The starting design is a 117-residue nanobody that sits across two helices and the neighboring loops of its target, a thioredoxin from Flavobacterium.

Target sequence: MTKAEIDNYSSILLLISTERCSVCVALDQRLKPWIQEKFPNLEYRKIKLEDFPILRGDLMVFSAPVILLFQNGREVFRKAGVFSLEQTFEEINRSMMG

Starting design: DVQLVESGGGVVQPGGSLRLSCVASGYISSLVWAGWYRQAPGKEREKVAHIYGNGGIYYADSAKGRFTISRDESKNTVYLQMNSLRPEDTAAYYCRAYFYGSSRTYWGQGTLVTVSS

Here is the predicted structure of the unmutated complex.
């Protein structure tokens, strides 16, 4: 996946992970079904940084987990470090409702 | 609970136009997104268009350039203006919406669109 491909989506949510991130696995297990239920038109992708080294600089992401929301090629929000899933769900809702 | 009611379907000739409406009623909070889906006989339901509360819009490739989604927030209504209709647009059209704080998304009952000579 490239930055140009990300920019082509009307909306996309990225979970940035690494090879051995157990927190990333737990986040994915909760995010994926929630997105499928509440935002069926929002593209969701889990990205291993090791697989896409150029994205590290293009997205300014240097660790995991990080959650990024893009709409029409623009970053709407990001969450990094310690964060709760409930706060993440809330921020996705607020960002998309305006 | 929220109720979605579609209207505006009917029978038109190829090249014709229809305007679909979806009115939300009941306990309504702020809109997160609303959209239109369609299902032709024997086919899977597919996305047509959606609009987010922040103004972001999506169109399926089959709808681009011919269909326009819009909303009137004051009337809790979402529209689908369908121009240059083709026989392959024949389907049941369904409204779907998600409201802030809701435990689920909501579907309307559907409105039939038939494009035939």
């Amino acid at each position: 996946m490239t930055k140009a491909e990300i920019d082509n989506y009307s909306s996309i949510l990225l979970l940035i992970s690494t090879e051995r991130c157990s927190v990333c696995v737990a986040l994915d297990q909760r995010l994926k079904p929630w997105i499928q239920e509440k935002f069926p038109n929002l593209e969701y992708r889990k990205i291993k940084l090791e697989d896409f080294p150029i994205l590290r600089g293009d997205l300014m992401v240097f660790s995991a987990p990080v959650i990024l929301l893009f709409q029409n090629g623009r970053e709407v929000f990001r969450k990094a470090g310690v964060f709760s899933l409930e706060q993440t769900f809330e921020e996705i809702n607020r960002s998309m409702m305006g | 609970d929220v109720q979605l009611v579609e209207s505006g379907g009917g029978v038109v000739q190829p090249g014709g136009s229809l305007r679909l409406s979806c009115v939300a009623s009941g306990y309504i909070s702020s809109l997160v997104w609303a959209g239109w889906y369609r299902q032709a006989p024997g086919k899977e339901r597919e996305k047509v268009a959606h609009i987010y509360g922040n103004g972001g819009i999506y169109y399926a490739d089959s709808a681009k350039g011919r269909f326009t989604i819009s909303r009137d927030e004051s009337k809790n209504t979402v529209y689908l203006q369908m121009n240059s209709l083709r026989p392959e647009d024949t389907a049941a059209y369904y409204c779907r919406a998600y409201f802030y704080g809701s435990s689920r998304t909501y579907w309307g009952q559907g409105t039939l669109v038939t494009v035939s000579s």

Numbering runs sequentially along each chain rather than following an antibody scheme. All structures and binding effects here are model predictions, not experimental findings.

The target's K38-to-N41 stretch, where a helix runs into a loop, meets binder W33 in CDR1, H50 in CDR2 and framework residues Y37 and K47. Binder V32, Y52 and Y98 gather around target F39. Along the target's C-terminal helix, CDR3 residue Y100 reaches E90, N93 and M97, while CDR2 residues G53 and N54 form backbone hydrogen bonds at the helix's end.

## Mutant 1

Q: Is S103T+T105S predicted to weaken or strengthen binding?

A: To weaken it greatly. Both CDR3 residues only graze target E37 and K38, and the replacements merely add one methyl group and remove another, yet the mutant cannot be placed reliably. The contacts do not explain this. The starting design remains the best design so far.

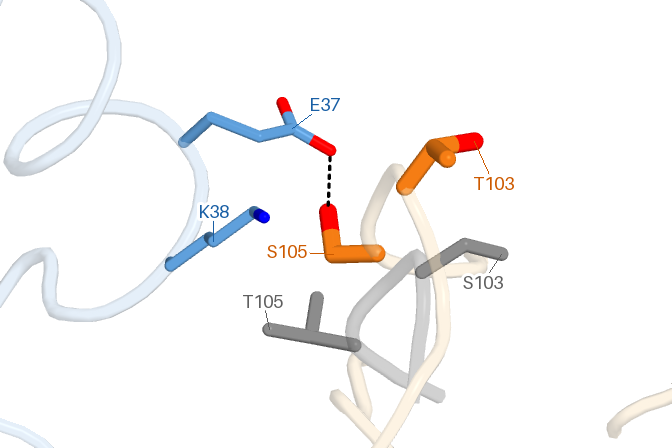
S103T+T105S beside target E37 and K38, with old side chains gray, new ones orange and target residues blue. These views use one predicted model apiece and draw its polar contacts as dashes; the description keeps to bonds found in a majority of the models.

## Mutant 2

Q: Is this binder improved by Y98A?

A: It appears not; predicted binding is far worse. In CDR3, Y98 lies against target K38 and F39 and hydrogen-bonds to N93. Alanine has neither ring nor hydroxyl, which probably explains why no convincing complex forms. Y98 stays.

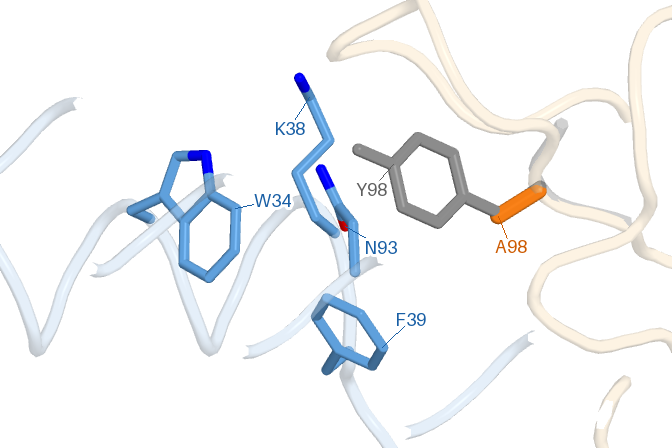
Y98A, laid onto the earlier pose, with target K38, F39 and N93.

## Mutant 3

Q: Can you tell me if Y52N compromises binding?

A: Yes, predicted binding is severely compromised. This CDR2 tyrosine covers target F39 and M96 and hydrogen-bonds to S11. Asparagine is polar but shorter, and probably cannot cover those hydrophobic side chains. The binder's placement becomes uncertain, and Y52 is retained.

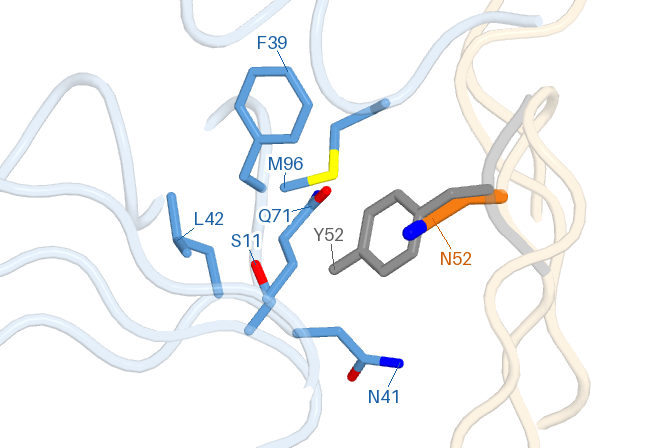
Y52N near target S11, F39 and M96.

## Mutant 4

Q: Does Y98F+Y100T make this a better binder?

A: No, a much worse one in the model, with no dependable pose. Phenylalanine lacks the hydroxyl that Y98 offers target N93. Threonine is probably too short to reproduce Y100's hydrogen bond to target E90 and its contact with N93 and M97. Either loss could be responsible, and both tyrosines stay.

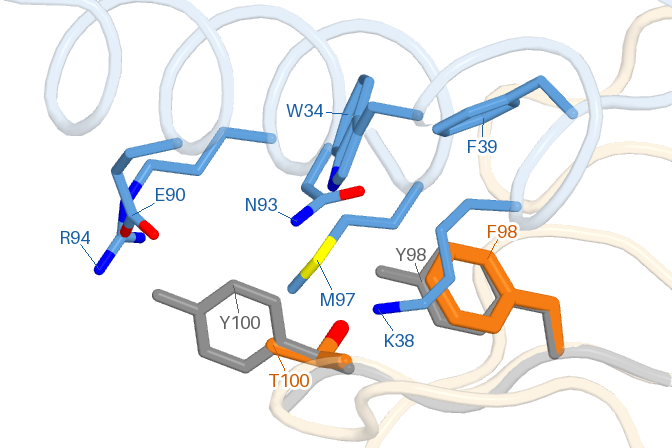
Y98F+Y100T on the earlier pose, with target F39, E90, N93 and M97.

## Mutant 5

Q: In what direction, if any, would H50N+Y52V move binding?

A: Sharply downward, by prediction. These CDR2 replacements remove the histidine ring from target N41 and the tyrosine from S11, F39 and M96, leaving no trustworthy complex. The result fits a need for tyrosine at 52, but the effect of H50N cannot be separated. Neither is kept.

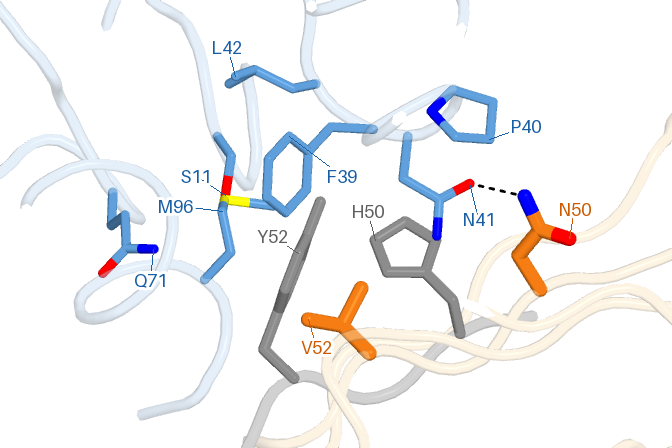
H50N+Y52V beside target S11, F39, N41 and M96.

## Mutant 6

Q: Is R96F+Y98K expected to weaken or strengthen binding?

A: To weaken it severely. Binder R96 in CDR3 only brushes target E37 and P40, though phenylalanine removes a positive charge near that glutamate. Lysine at 98 gives up the ring against target F39 and may repel target K38. The docking is unreliable, and the pair is discarded.

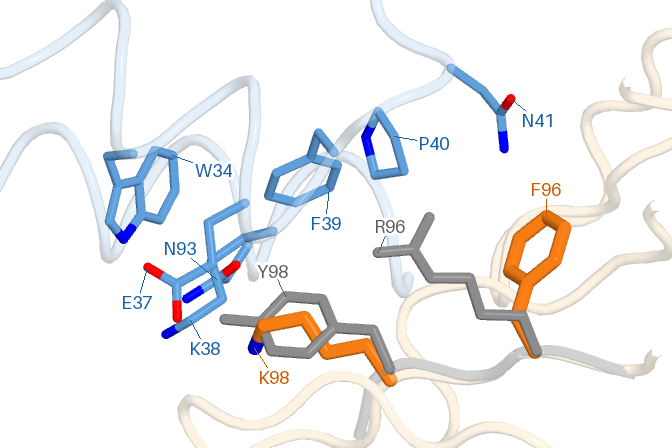
R96F+Y98K on the earlier pose, near target E37, K38, F39 and P40.

## Mutant 7

Q: Is the design improved by V32K+Y52D?

A: It appears not; modelled binding worsens drastically. V32 in CDR1 touches target F39 and M97, while Y52 covers F39 and M96. Burying charges against this hydrophobic patch is likely to be costly, and the model finds no secure fit. The starting design stands.

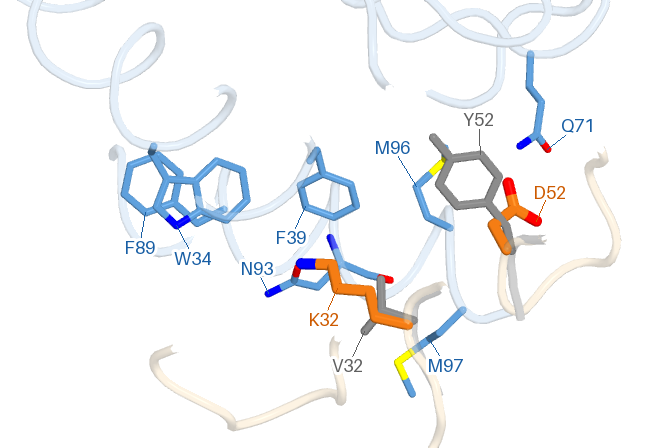
V32K+Y52D on the earlier pose, with target F39, M96 and M97.

## Mutant 8

Q: Does S103W+T105H compromise binding?

A: Yes, badly, according to the prediction. Two small CDR3 residues at the fringe of target E37 and K38 become bulky rings, and the pose is no longer credible. Crowding is possible, but mutant 1 also suffers with small replacements, so the cause is unclear. Both positions stay unchanged.

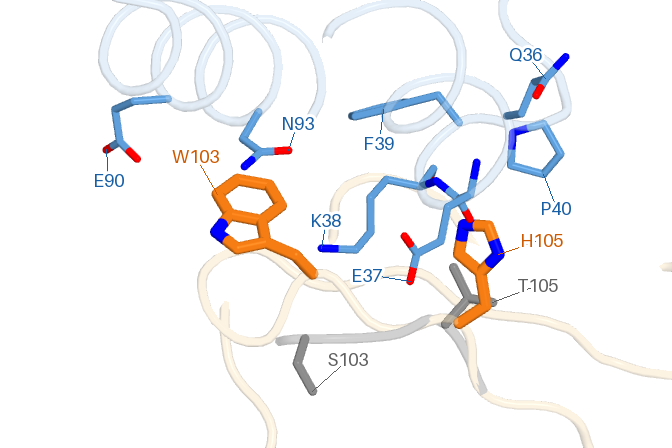
S103W+T105H on the earlier pose, around target E37 and K38.

## Mutant 9

Q: Does W33E+N54M yield a better binder?

A: No, the model gives a far worse one that it cannot position with confidence. W33 lies over target F39 and P40 and donates a hydrogen bond to the K38 backbone, roles that suit glutamate poorly. Methionine removes the amide with which N54 bonds to target Q71 and the S95 backbone. The two effects are inseparable, and neither replacement is kept.

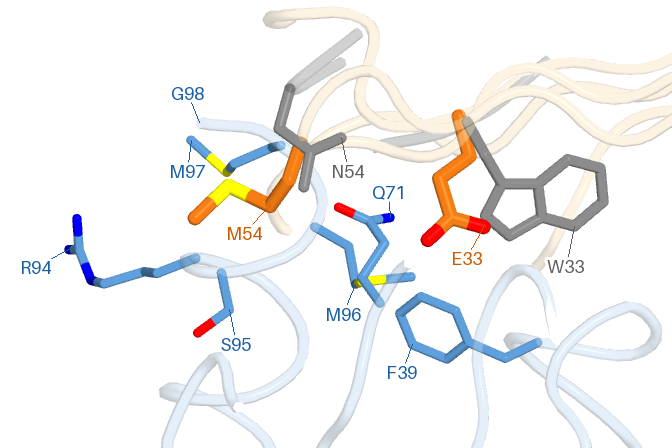
W33E+N54M on the earlier pose, with target F39, Q71, S95 and M96.

## Mutant 10

Q: Which way, if any, would V32I+N54F move binding?

A: Upward, by prediction. The larger I32 keeps contact with target F39 and trades M97 for N93 and M96. F54 gives up asparagine's bonds to target Q71 and S95, but rests its ring against S11, Q71 and M96 while preserving the backbone bonds to M96 and M97.

Elsewhere, binder S30 meets target M97, binder S103's backbone bonds to target K38, and binder Y52 switches its hydrogen bond from target S11 to the N41 backbone. Fuller hydrophobic coverage around target M96 plausibly helps, though neither replacement can take sole credit. This becomes the best design so far.

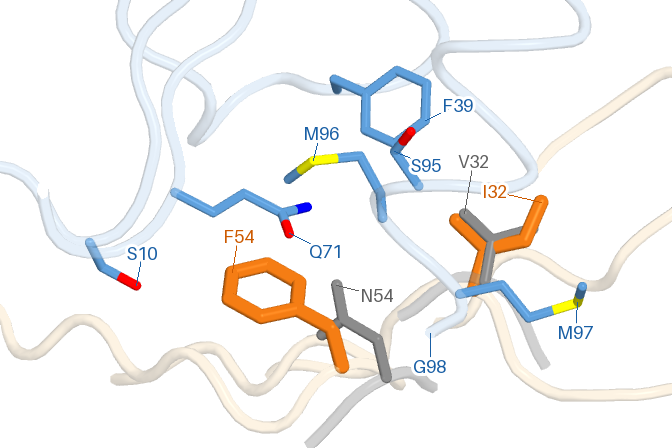
V32I+N54F beside target F39, Q71, M96 and M97.

## Mutant 11

Q: Is G53S+Y58W predicted to weaken or strengthen binding?

A: To weaken it greatly. In CDR2, serine at 53 touches target M97 but loses glycine's backbone hydrogen bond to M96. W58 reaches target N41, whereas Y58 has no lasting contact. The loop may need glycine to fit the helix end, although the tryptophan could also be at fault. Mutant 10 stays ahead.

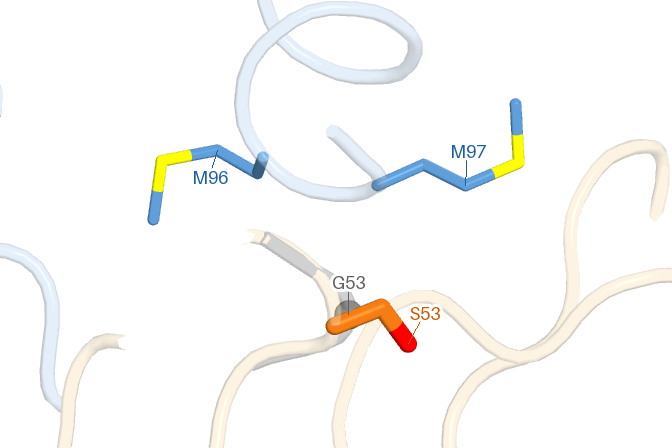
G53S next to target M96 and M97.

## Mutant 12

Q: Is this binder improved by F54N+Y98G?

A: It appears not; predicted binding falls steeply and the pose becomes doubtful. Restoring asparagine takes the ring away from target S11, Q71 and M96, while glycine strips the side chain facing K38, F39 and N93. The starting design docks with N54, so Y98G is the likelier cause of the uncertain pose. Both are dropped.

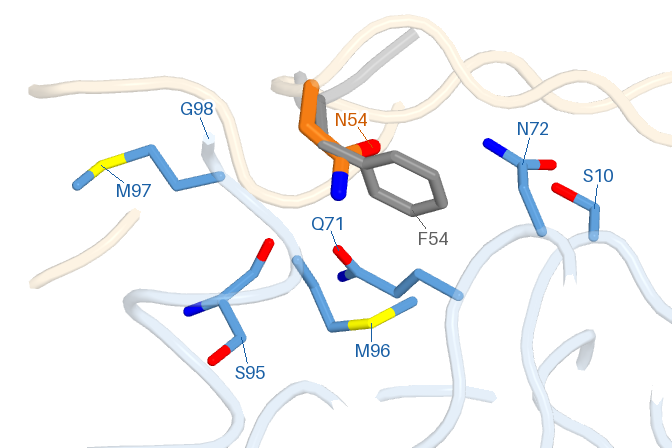
F54N on the earlier pose, near target Q71, M96 and M97.

## Mutant 13

Q: Can you tell me if I57L+Y100N compromises binding?

A: Yes, predicted binding is compromised. Position 57 in CDR2 only skims target S10 with either side chain. Y100 by now hydrogen-bonds to target E90 and R94 and lies along N93 and M97, whereas N100 retains only the M97 contact. That loss is the likelier explanation. Mutant 10 is retained.

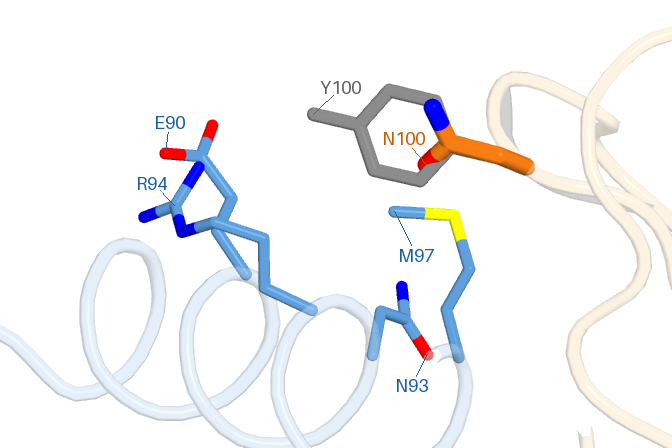
Y100N in the double mutant, with target E90, N93, R94 and M97.

## Mutant 14

Q: Does Y100N alone make this a better binder?

A: No, a worse one in the model. Again the asparagine touches only target M97, and a new contact between binder Y58 and target N41 does not compensate. Y100N is therefore enough to cause a decline, presumably because it cannot span the helix to target E90 and R94. Y100 stays.

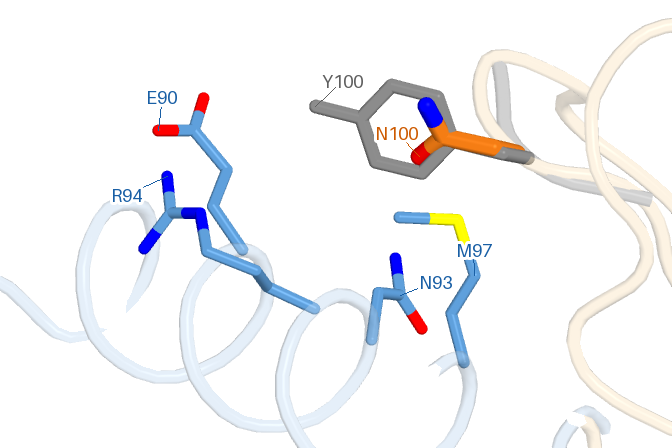
Y100N alone, beside target E90, N93, R94 and M97.

## Mutant 15

Q: In what direction, if any, would Y58I move binding?

A: Upward, the model predicts. Where the tyrosine makes no persistent contact, isoleucine settles against target S10 and N41, and binder Y52 regains its hydrogen bond to target S11. W58 also reaches N41 in mutant 11, so that contact alone guarantees nothing; a compact, branched side chain may simply fit these loops better. This is now the best design so far.

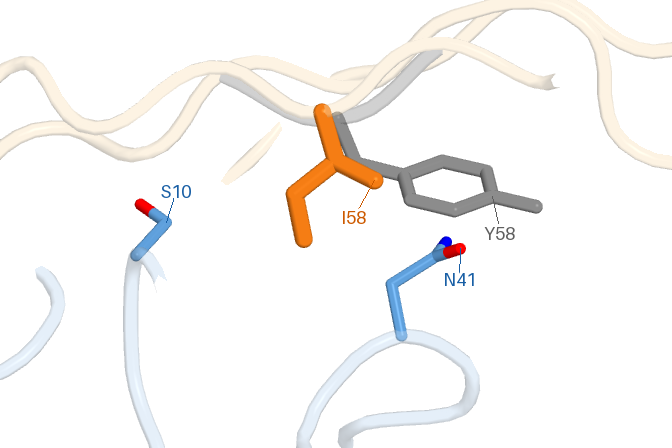
Y58I with target S10 and N41.

## Mutant 16

Q: Is Y52L+G53N expected to weaken or strengthen binding?

A: To weaken it drastically, leaving no reliable placement. Leucine is hydrophobic enough for target M96 but cannot supply Y52's hydrogen bonds to target S11 and the N41 and L42 backbone. Asparagine at 53 may disturb glycine's backbone bond to target M96. Either could matter, and mutant 15 stands.

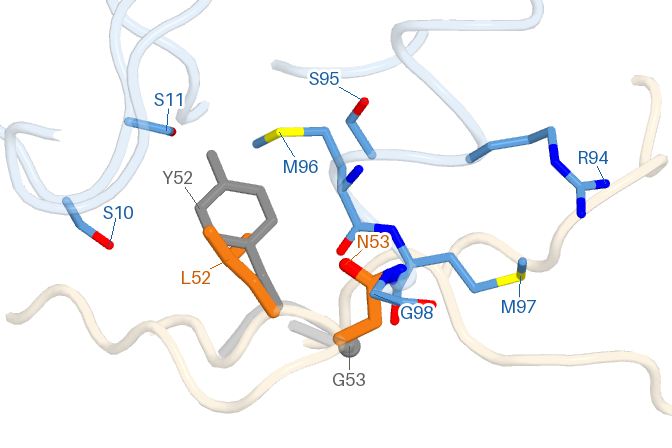
Y52L+G53N on the earlier pose, near target S11, M96 and M97.

## Mutant 17

Q: Is the design improved by S30G+G56N?

A: It appears so, as predicted binding strengthens. Glycine at 30 in CDR1 gives up most of serine's contact with target M97. In CDR2, G56 is only just in reach of target S10, but N56 hydrogen-bonds to the S10 side chain and backbone and to N72. An amide suits these polar loops and is the more plausible source of the gain, though it is not tested alone.

Binder R96 also gains a bond to the target E37 backbone, and binder T105 meets target K38. Meanwhile, binder Y52 loses its bonds to target S11 and L42, and binder F54 leaves S11. Both replacements join the best design so far.

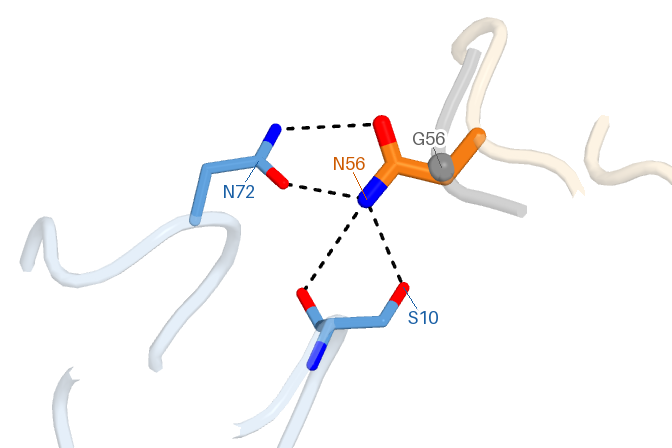
G56N beside target S10 and N72.

## Mutant 18

Q: Does F54L compromise binding?

A: Yes, predicted binding suffers heavily. Leucine leaves target Q71 and M96 for M97 and G98, keeping only its backbone bond to M97. Binder G53 and I32 lose their hold on target M96 too. The flat ring probably seats CDR2 against the helix end in a way that hydrophobicity alone cannot. F54 is retained.

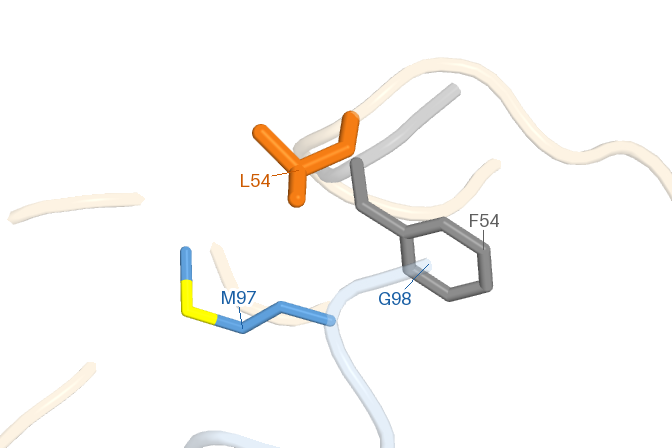
F54L with target M97 and G98, the old binder laid onto the new pose.

## Mutant 19

Q: Does Y98G make this a better binder?

A: No, a far worse one by prediction, with no convincing complex. Glycine removes the ring against target K38, F39 and N93, along with the hydrogen bond to N93. As with alanine, the likely result is a gap in the interface, which the accumulated improvements cannot offset. Y98 stays.

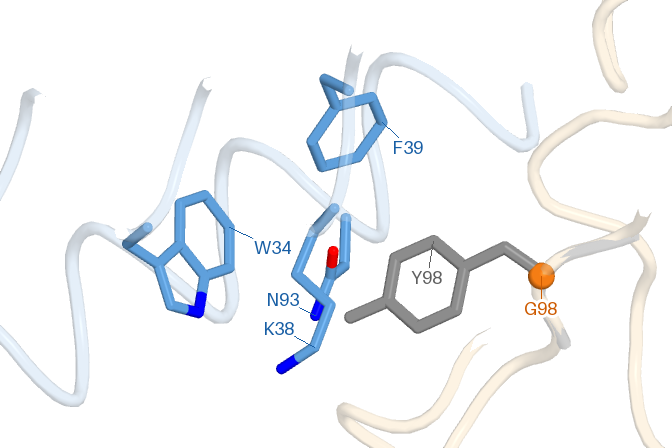
Y98G on the earlier pose, with target K38, F39 and N93.

## What the target wants

The best design overall is mutant 17, carrying S30G+V32I+N54F+G56N+Y58I. Its predicted binding is far better than the starting design's, and its interface is modelled with confidence.

Final design: DVQLVESGGGVVQPGGSLRLSCVASGYISGLIWAGWYRQAPGKEREKVAHIYGFGNIIYADSAKGRFTISRDESKNTVYLQMNSLRPEDTAAYYCRAYFYGSSRTYWGQGTLVTVSS

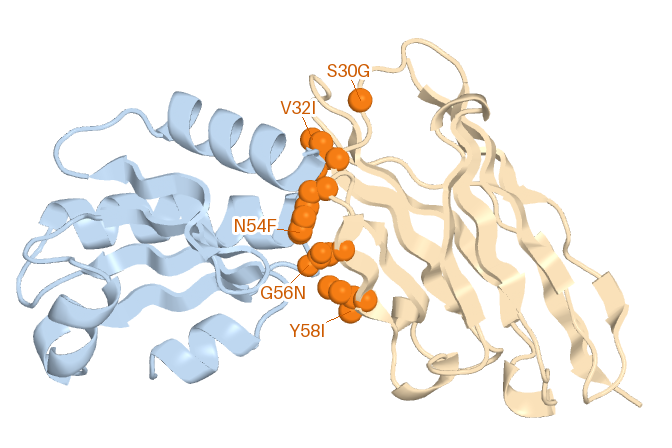
The final complex, with the target pale blue, the binder pale orange and side chains that differ from the start as orange spheres.

The predictions favor hydrophobic cover over target F39 and M96, edged with hydrogen bonds. The clearest support is for binder Y52, Y98 and Y100, whose rings provide surface while their hydroxyls reach the target's N41 backbone, N93 and E90, respectively, and for phenylalanine at 54 against target Q71 and M96. At binder position 58, they favor isoleucine beside target N41.

On evidence from paired replacements only, they also favor binder I32 against the hydrophobic patch, W33 over target K38 to P40, G53 at the helix end, and N56 bonding to target S10 and N72.

The predictions argue against shrinking the interface aromatics, exchanging F54 for leucine, or placing charges against the hydrophobic patch. They also call for caution at binder S103 and T105, where even a conservative pair of replacements is computed to weaken binding greatly.